# Variations on a minibinder against the immunity protein Imm1

The surface that this 70-residue minibinder covered on the bacterial immunity protein Imm1 was made mostly of β-strands, and it mixed aromatic and aliphatic side chains with several glutamates. Every effect on binding described here, like every structure, was predicted by computation and not measured.

Target sequence: MEIVLDEWMGIRCQERIFNISSEAELLSILEKLDTNKHTLANLSTGNSYLMVVGGNGKYVVTGEENDVLFNLTLETAPSPLVKLNAGGQYGLFEAKYIIHRELAFRCAAEYFKLGHIPATDPDFNWERID

Starting binder sequence: NLLEEFERLRREAEEKAREIMRKKGLDAMPVIHVRFDPERDRWQVDIYFFDRERGGFIRRYKAFYPRRYQ

Computed backbone of the complex, before any changes:
């Protein structure tokens, strides 16, 4: 599995590429997400990818598979927009897109195990954009 | 030089993102990835569009460019 991680030094960005073969390697890279130096990890296999955006306990999890876009959501979420660093710029996100660490990392680990988005797994609530 | 190509392609992707947003009437935050694929000897450029008001991932643009040799 290939992972692309952004790396920011002020306004300059590099992209770090990792080829991983274990869940432990995946989780160690996701732990680097800190909303500052590293704000986005793109996990890819074949015709799909999963992005984990954010850090420090607050994440946005999105992906694409077979030309369908997916947003991981909470079933119900109270109202305020949440500010999150996404690829070096702050975006505003509805609270339903803000995923805590345990769920975000479990979703990413499941993606790694399966090699595709767990779109039918009842543990995950997916908004589909086609 | 791959680094010079990376920086050029990133700038071109920023311009492309603005063009797409203008043409499609999107109010989005574009997030850009540029990477080199050594197996295919080509660049892959991805632009991910997040809805600016609500933050959902709503569109992606992808393009491939051959490596330029100097």
């Amino acid at each position: 599995m290939e992972i692309v991680l952004d790396e920011w030094m002020g306004i300059r960005c590099q992209e770090r590429i990792f080829n991983i073969s274990s869940e432990a390697e995946l989780l160690s890279i996701l732990e680097k997400l800190d909303t500052n130096k590293h704000t986005l990890a793109n996990l890819s296999t074949g015709n799909s990818y999963l992005m984990v955006v954010g850090g420090n306990g607050k994440y946005v999890v999105t992906g694409e598979e077979n030309d369908v876009l997916f947003n991981l959501t909470l079933e119900t979420a109270p109202s305020p927009l949440v500010k999150l660093n996404a690829g070096g710029q702050y975006g505003l996100f509805e609270a339903k897109y803000i995923i805590h660490r345990e769920l975000a990392f479990r979703c990413a680990a499941e993606y790694f195990k399966l090699g595709h988005i767990p779109a039918t797994d009842p543990d995950f609530n997916w908004e589909r954009i086609d | 030089n791959l680094l010079e190509e990376f920086e050029r392609l990133r700038r071109e992707a920023e311009e492309k993102a603005r063009e797409i947003m203008r043409k499609k009437g999107l109010d989005a935050m574009p997030v850009i990835h540029v990477r080199f694929d050594p197996e295919r000897d080509r660049w892959q450029v991805d632009i991910y569009f997040f809805d600016r008001e609500r933050g959902g991932f709503i569109r992606r643009y992808k393009a491939f460019y051959p490596r330029r040799y100097q």

The binder's second strand and the loop after it lay against the target's Tyr49, Met51, Thr62, Leu69 and Phe93. Its first strand reached from target Gln89 to target Glu2, while its helix and third strand formed salt bridges with target Arg12 and Glu64, respectively. Each step began from the best design so far, and replacements were carried forward only when the variant ranked higher.

## The loop and the first two strands

The first step was Gly55→Ile, at a loop residue whose backbone hydrogen-bonded to that of target Leu92. Predicted binding was greatly reduced, and the binder could no longer be placed reliably. Glycine adopts backbone angles that are costly for a β-branched residue, so isoleucine probably distorted the loop.

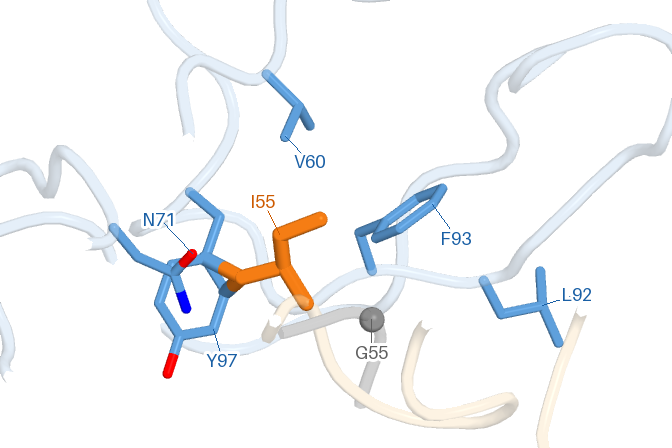
Binder Gly55→Ile, with the old residue in gray, the new in orange, and target Val60, Asn71, Leu92, Phe93 and Tyr97 in blue. Only one of the repeated predictions is pictured each time, with dashes for its possible hydrogen bonds; the description keeps to bonds found in a majority of the models.

Phe50→Ala changed a second-strand residue that rested against target Phe93. The variant ranked far lower and had no convincing binding mode. A methyl group cannot fill the space of a phenyl ring, which likely left a gap in the hydrophobic contact.

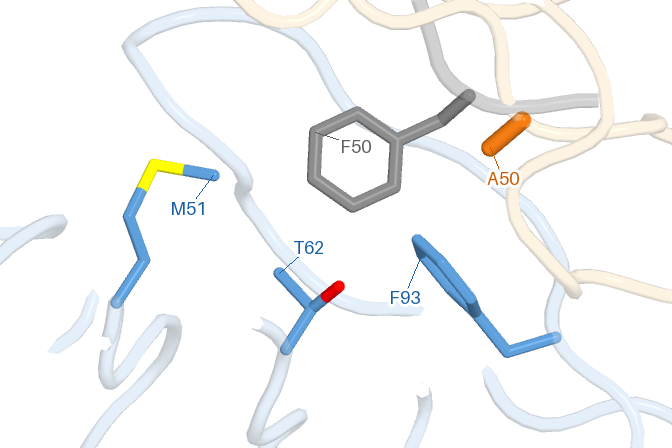
Binder Phe50→Ala beside target Met51, Thr62 and Phe93.

Val31→Arg, His33→Asn and Arg35→Gln came together on the first strand. The valine had grazed target Leu40, Ala86, Gly87 and Gln89; the histidine had covered target Val4, Glu15, Leu40 and Asn42; and the arginine had paired with target Glu2. Predicted affinity decreased sharply, leaving the complex uncertain. Crowding at position 31 or loss of the salt bridge could have contributed.

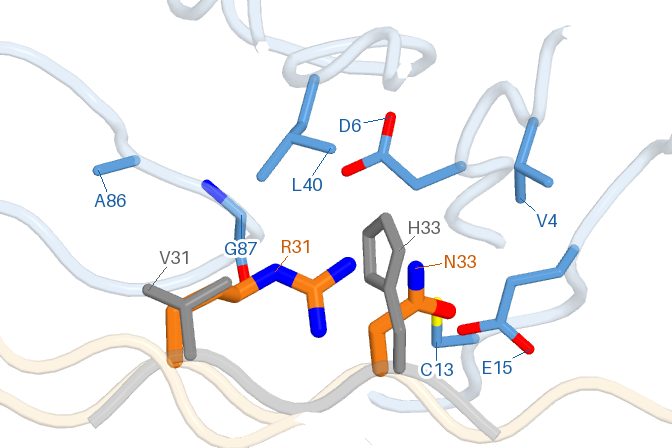
Binder Val31→Arg and His33→Asn near target Val4, Glu15, Leu40 and Ala86.

Arg54→Lys altered a loop residue that leaned on target Glu94 and shared a backbone hydrogen bond with it. Predicted binding was essentially unchanged. Lysine kept both interactions, as one long, basic side chain might be expected to do for another. New contacts from binder Phe6 to target Glu15 and from binder Arg10 to target Cys13 brought no evident advantage.

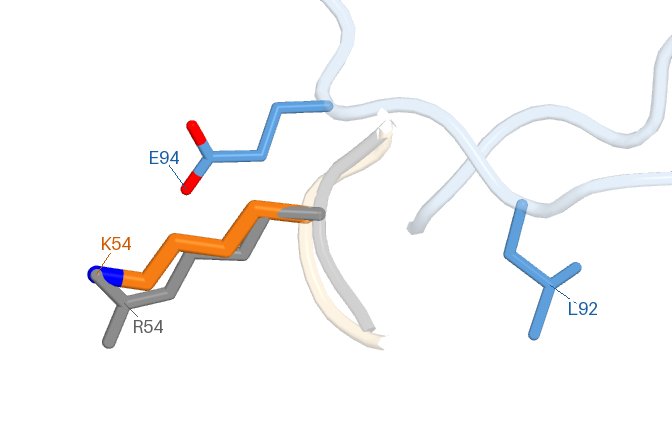
Binder Arg54→Lys with target Leu92 and Glu94.

The next step combined Val34→Tyr, Gly56→Gln and Phe57→Asn. The valine had only brushed target Glu15, and the glycine target Asn71 and Tyr97. The phenylalanine had lain against target Tyr49, Met51, Thr62 and Leu69, with its backbone bonded to target Asn71. The ranking stayed about level.

Binder Tyr34 remained peripheral, while binder Gln56 hydrogen-bonded to target Tyr97 and touched target Ile129. Binder Asn57 kept the backbone bond and added hydrogen bonds to target Tyr49 and Thr62. These gains may have been offset by losses, which included hydrophobic packing and the salt bridge from binder Glu7 to target Arg12.

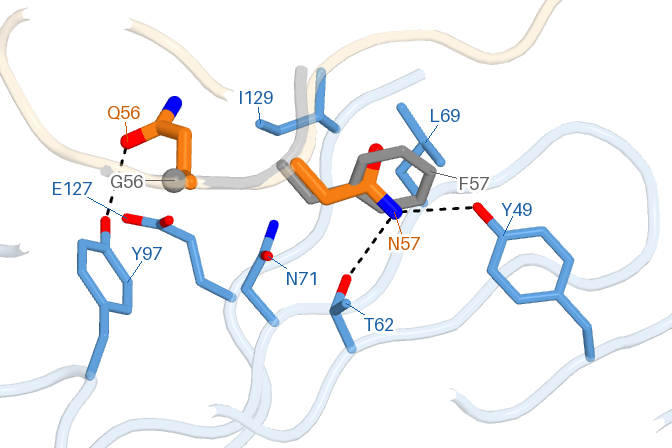
Binder Phe57→Asn and Gly56→Gln among target Tyr49, Thr62, Asn71, Tyr97 and Ile129.

Ile32→Ser, His33→Asp and Val34→Ala changed the first-strand histidine and its two neighbors, both of which just reached target Glu15. This design ranked much lower, with no dependable placement. Aspartate may have been repelled by that glutamate, and removing two β-branched residues may have destabilized the strand.

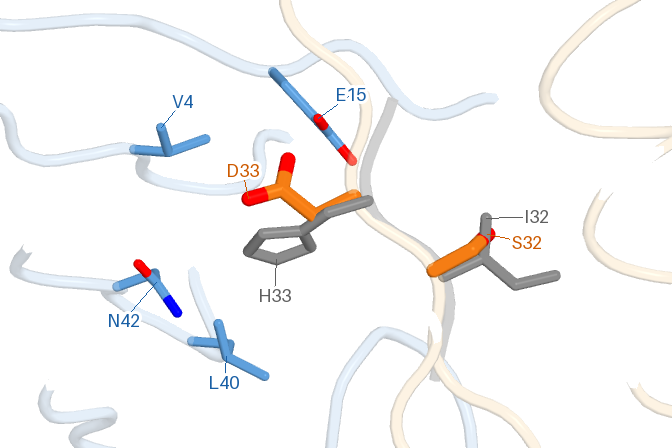
Binder His33→Asp and Ile32→Ser, overlaid on the earlier pose, with target Val4, Glu15, Leu40 and Asn42.

Phe50→Ile, Phe57→Tyr and Arg59→Asp altered the ring facing target Phe93, the ring over target Thr62 and Leu69, and an arginine at the fringe of that leucine. Predicted binding was reduced. The new arrangement was too uncertain to read, though a poorer fit at position 50 would agree with the earlier alanine result.

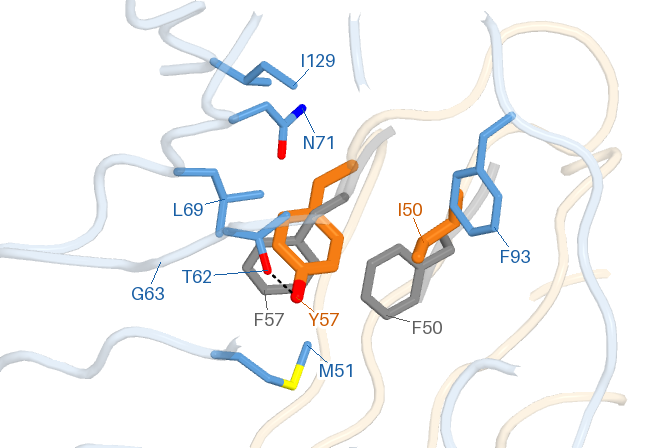
Binder Phe57→Tyr and Phe50→Ile near target Met51, Thr62, Leu69 and Phe93.

Arg54→Pro changed the loop residue paired with target Glu94. A large decrease in predicted affinity followed, and no trustworthy complex emerged. Since lysine had been tolerated, the likely cause was proline's restricted backbone or the loss of a long, positive side chain.

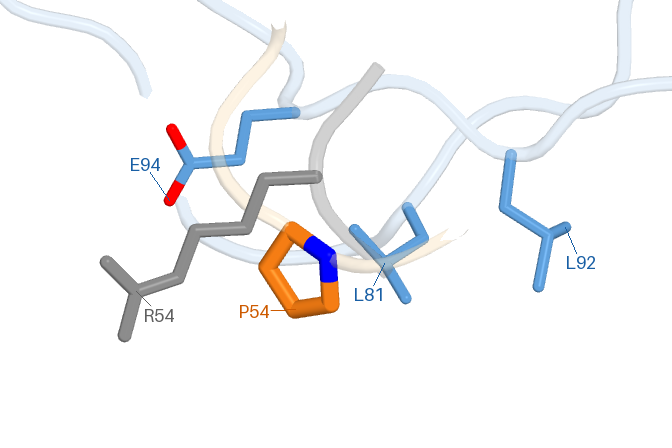
Binder Arg54→Pro, overlaid on the earlier pose, with target Leu81, Leu92 and Glu94.

Phe57→Leu put an aliphatic side chain where the ring had spanned target Tyr49, Met51, Thr62 and Leu69. Predicted binding improved, and this became the best design so far. Leucine kept the contacts with target Thr62 and Leu69 and the backbone bond to target Asn71, while binder Phe6 settled against target Cys13. Although leucine touched less of the target, it may have let the loop sit more comfortably.

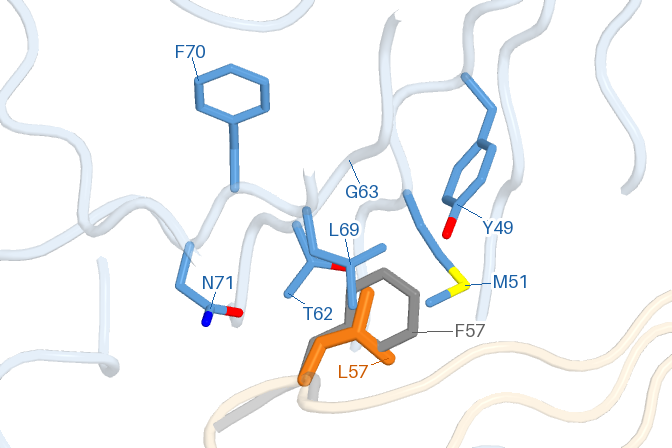
Binder Phe57→Leu among target Tyr49, Met51, Thr62, Leu69 and Asn71.

## Across the binder's sheet

With binder Leu57 in place, Met29→Ser, Tyr48→Leu and Phe50→Tyr were made together. The methionine had lain on target Gln89 and Gly91, and the phenylalanine on target Met51 and Phe93. Binder Tyr48 had hydrogen-bonded to target Asn42 while touching target Tyr49 and Met51. The variant ranked far lower, its position unresolved. Leucine cannot make that hydrogen bond, and a hydroxyl at position 50 may suit its nonpolar neighbors poorly, but neither effect was isolated.

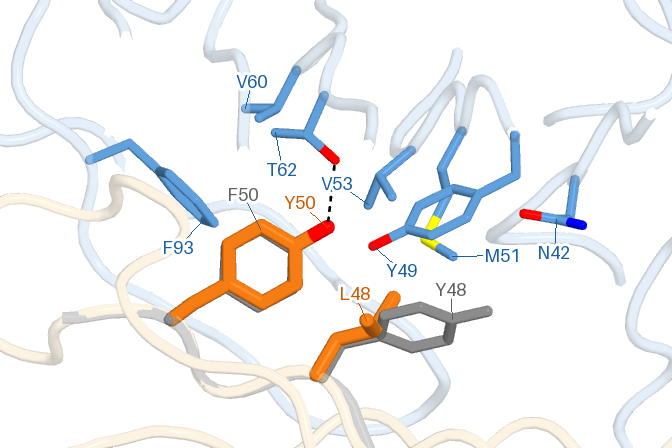
Binder Phe50→Tyr and Tyr48→Leu with target Asn42, Tyr49, Met51 and Phe93.

Pro30→Leu, His33→Leu and Tyr48→Asn followed. The proline's backbone had bonded to target Gln89, the histidine had touched target Val4, Glu15 and Asn42, and the tyrosine had engaged target Asn42, Tyr49 and Met51. Predicted binding was strongly reduced, and the model offered no clear docking. Losing the tyrosine ring or the proline's rigidity could have been responsible.

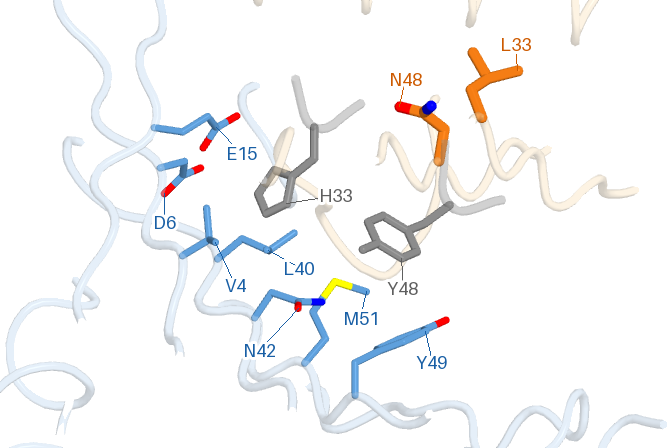
Binder His33→Leu and Tyr48→Asn, overlaid on the earlier pose, with target Val4, Glu15, Asn42, Tyr49 and Met51.

Met29→Val, Arg54→Lys and Arg59→Leu changed, in turn, the contact with target Gln89 and Gly91, the partner of target Glu94, and a glancing contact with target Leu69. Predicted affinity decreased steeply, and the interface was poorly defined. Lysine alone had been neutral in the starting design, so suspicion fell on the other two replacements, perhaps on valine's shorter reach.

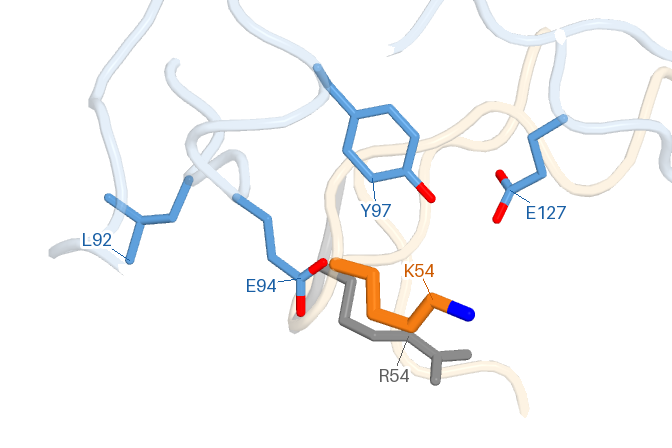
Binder Arg54→Lys near target Leu92, Glu94, Tyr97 and Glu127.

Arg35→Val replaced a side chain that formed a salt bridge with target Glu2 and lay across target Val4 and Glu15. The design ranked about the same. Valine lost the bridge but touched target Val4, Glu15 and Ile17, suggesting that nonpolar packing could stand in for the charge pair.

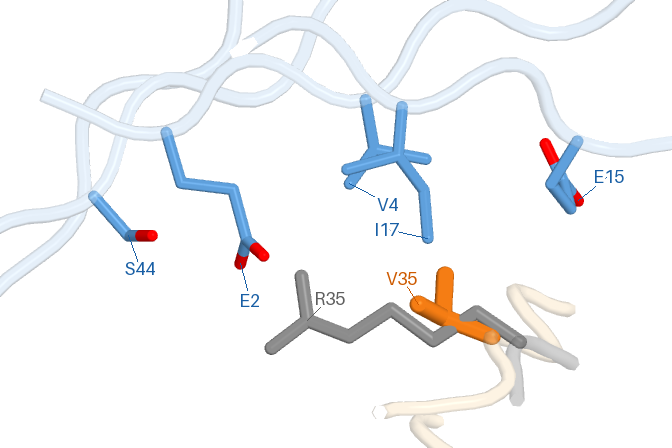
Binder Arg35→Val with target Glu2, Val4, Glu15 and Ile17.

## The helix and the contacts beyond it

Phe6→Asn changed a helix residue that rested on target Cys13. The variant ranked higher and was carried forward. Asparagine only skimmed target Cys13 and Glu15, but binder Arg10, one turn along, gained a salt bridge with target Glu15. Removing the ring may have given the arginine room to reach it.

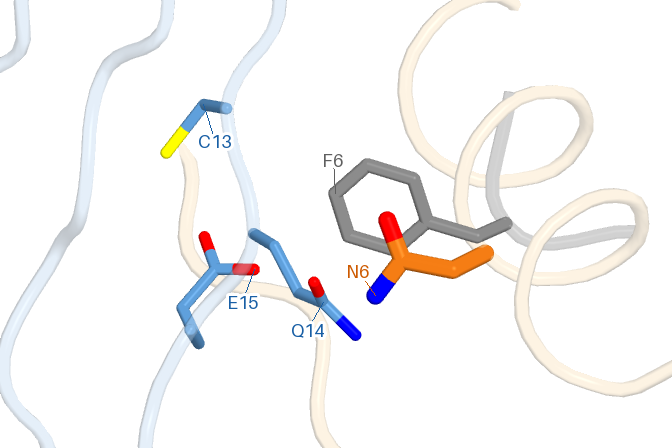
Binder Phe6→Asn beside target Cys13, Gln14 and Glu15.

Met29→Gln, Phe50→His and Leu57→Ser involved the residues facing target Gln89 and Gly91, target Met51 and Phe93, and target Thr62 and Leu69, respectively. Predicted binding was reduced by a wide margin, and the binder found no well-supported position. Making three hydrophobic contacts polar at once probably removed too much nonpolar packing.

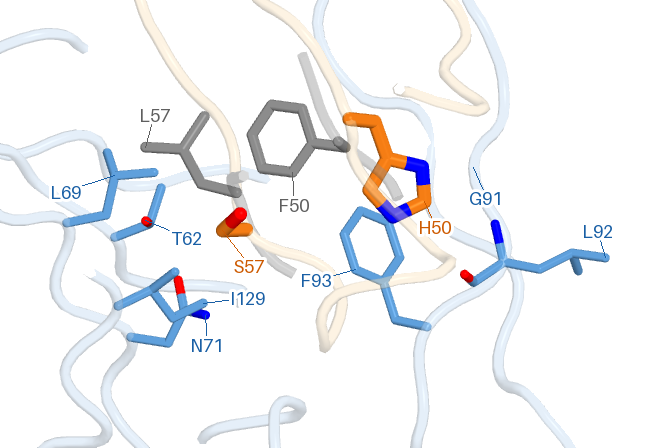
Binder Leu57→Ser and Phe50→His near target Thr62, Leu69, Asn71 and Phe93.

Arg18→Glu, His33→Ser and Tyr61→Asp came next. Only the histidine had made steady contact, by then with target Val4 and Asn42. Predicted affinity increased, and all three joined Leu57 and Asn6 in the best design so far. Serine made only faint contact with target Val4 and Glu15, while binder Arg35 gained packing against target Val4. These contacts did not clearly explain the improvement, and no single replacement could be credited.

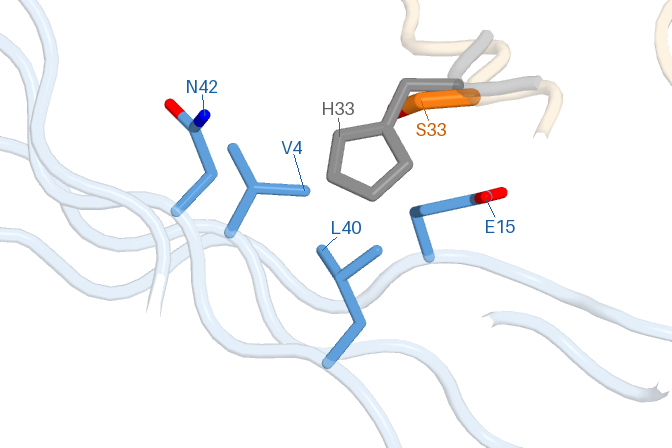
Binder His33→Ser with target Val4, Glu15, Leu40 and Asn42.

Val31→Tyr, Glu53→Val and Arg59→Met changed a valine seated on target Ala86, a glutamate at the edge of target Leu81 and Leu92, and the arginine bordering target Leu69. This combination ranked far lower. The tyrosine hydrogen-bonded to target Glu15 and met target Leu40 and Gly87, while the other two stayed marginal.

Despite some gains elsewhere, binder Arg10 lost its bridge to target Glu15, and binder Met29 and Phe50 lost contact with target Gln89 and Met51, respectively. The bulky tyrosine may have shifted the interface, although it was not tested alone.

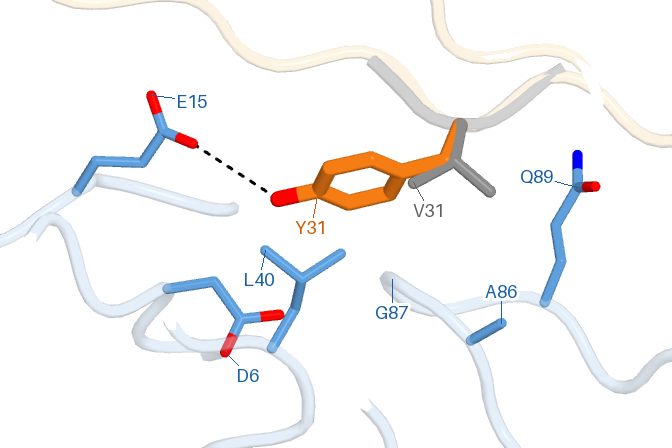
Binder Val31→Tyr among target Glu15, Leu40, Ala86, Gly87 and Gln89.

Arg54→Pro was then made in this newer background, where the arginine had added a salt bridge to its other contacts with target Glu94. Predicted binding was greatly reduced. Proline retained the backbone hydrogen bond and touched target Glu94 and Tyr97, so a broken backbone bond was not the explanation. The missing positive side chain, or strain in the loop, would fit both proline results and the tolerance of lysine.

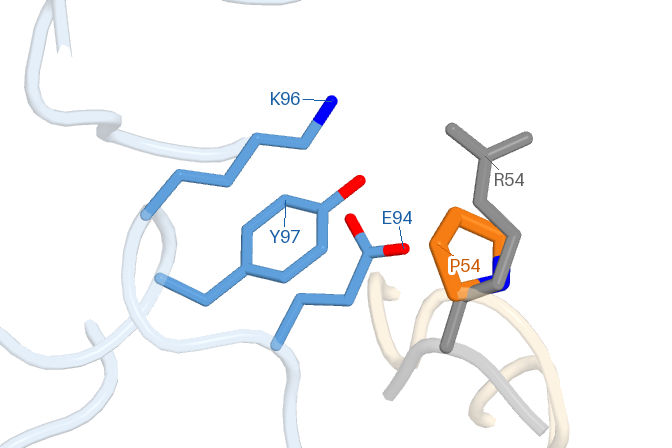
Binder Arg54→Pro beside target Glu94, Lys96 and Tyr97.

Glu7→Asn replaced the helix glutamate that paired with target Arg12. Predicted affinity held roughly steady. Asparagine hardly reached the arginine, and binder Leu3 picked up a contact with target Gln14. Either the salt bridge contributed little, as is common near solvent, or the new contact may have compensated.

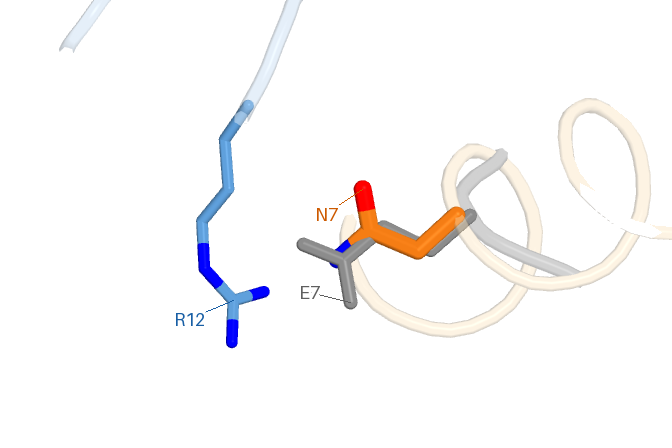
Binder Glu7→Asn with target Arg12.

## The whole interface

The best design overall carried Phe6→Asn, Arg18→Glu, His33→Ser, Phe57→Leu and Tyr61→Asp. It ranked far higher than the start, and its interface was predicted with confidence.

Final binder sequence: NLLEENERLRREAEEKAEEIMRKKGLDAMPVISVRFDPERDRWQVDIYFFDRERGGLIRRDKAFYPRRYQ

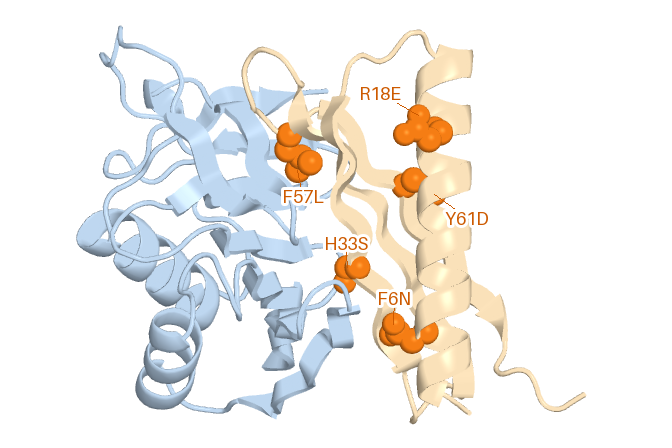
The final complex, with the target in pale blue, the binder in pale orange, and side chains that differ from the start as orange spheres.

The predictions favored a hydrophobic center, with binder Phe50 against target Met51 and Phe93, and leucine in preference to phenylalanine at binder position 57, over target Thr62 and Leu69. Binder Tyr48, bonded to target Asn42, and binder Met29 and Pro30, beside target Gln89, also appeared worth keeping, though they were changed only in combinations. In the binder's loop, the models favored glycine at 55 and a long, basic residue at 54, facing target Glu94.

Around that center, the top-ranked binder met target Glu15, Glu2 and Glu64 with its own Arg10, Arg35 and Arg60, the last never varied, and had small polar residues at 6 and 33. The salt bridges from binder positions 7 and 35 could each be given up with little predicted effect. The clearest things to avoid in the binder were alanine at 50, proline at 54 and isoleucine at 55. Less directly, the predictions also disfavored bulky residues at 31 and making several hydrophobic contacts polar together.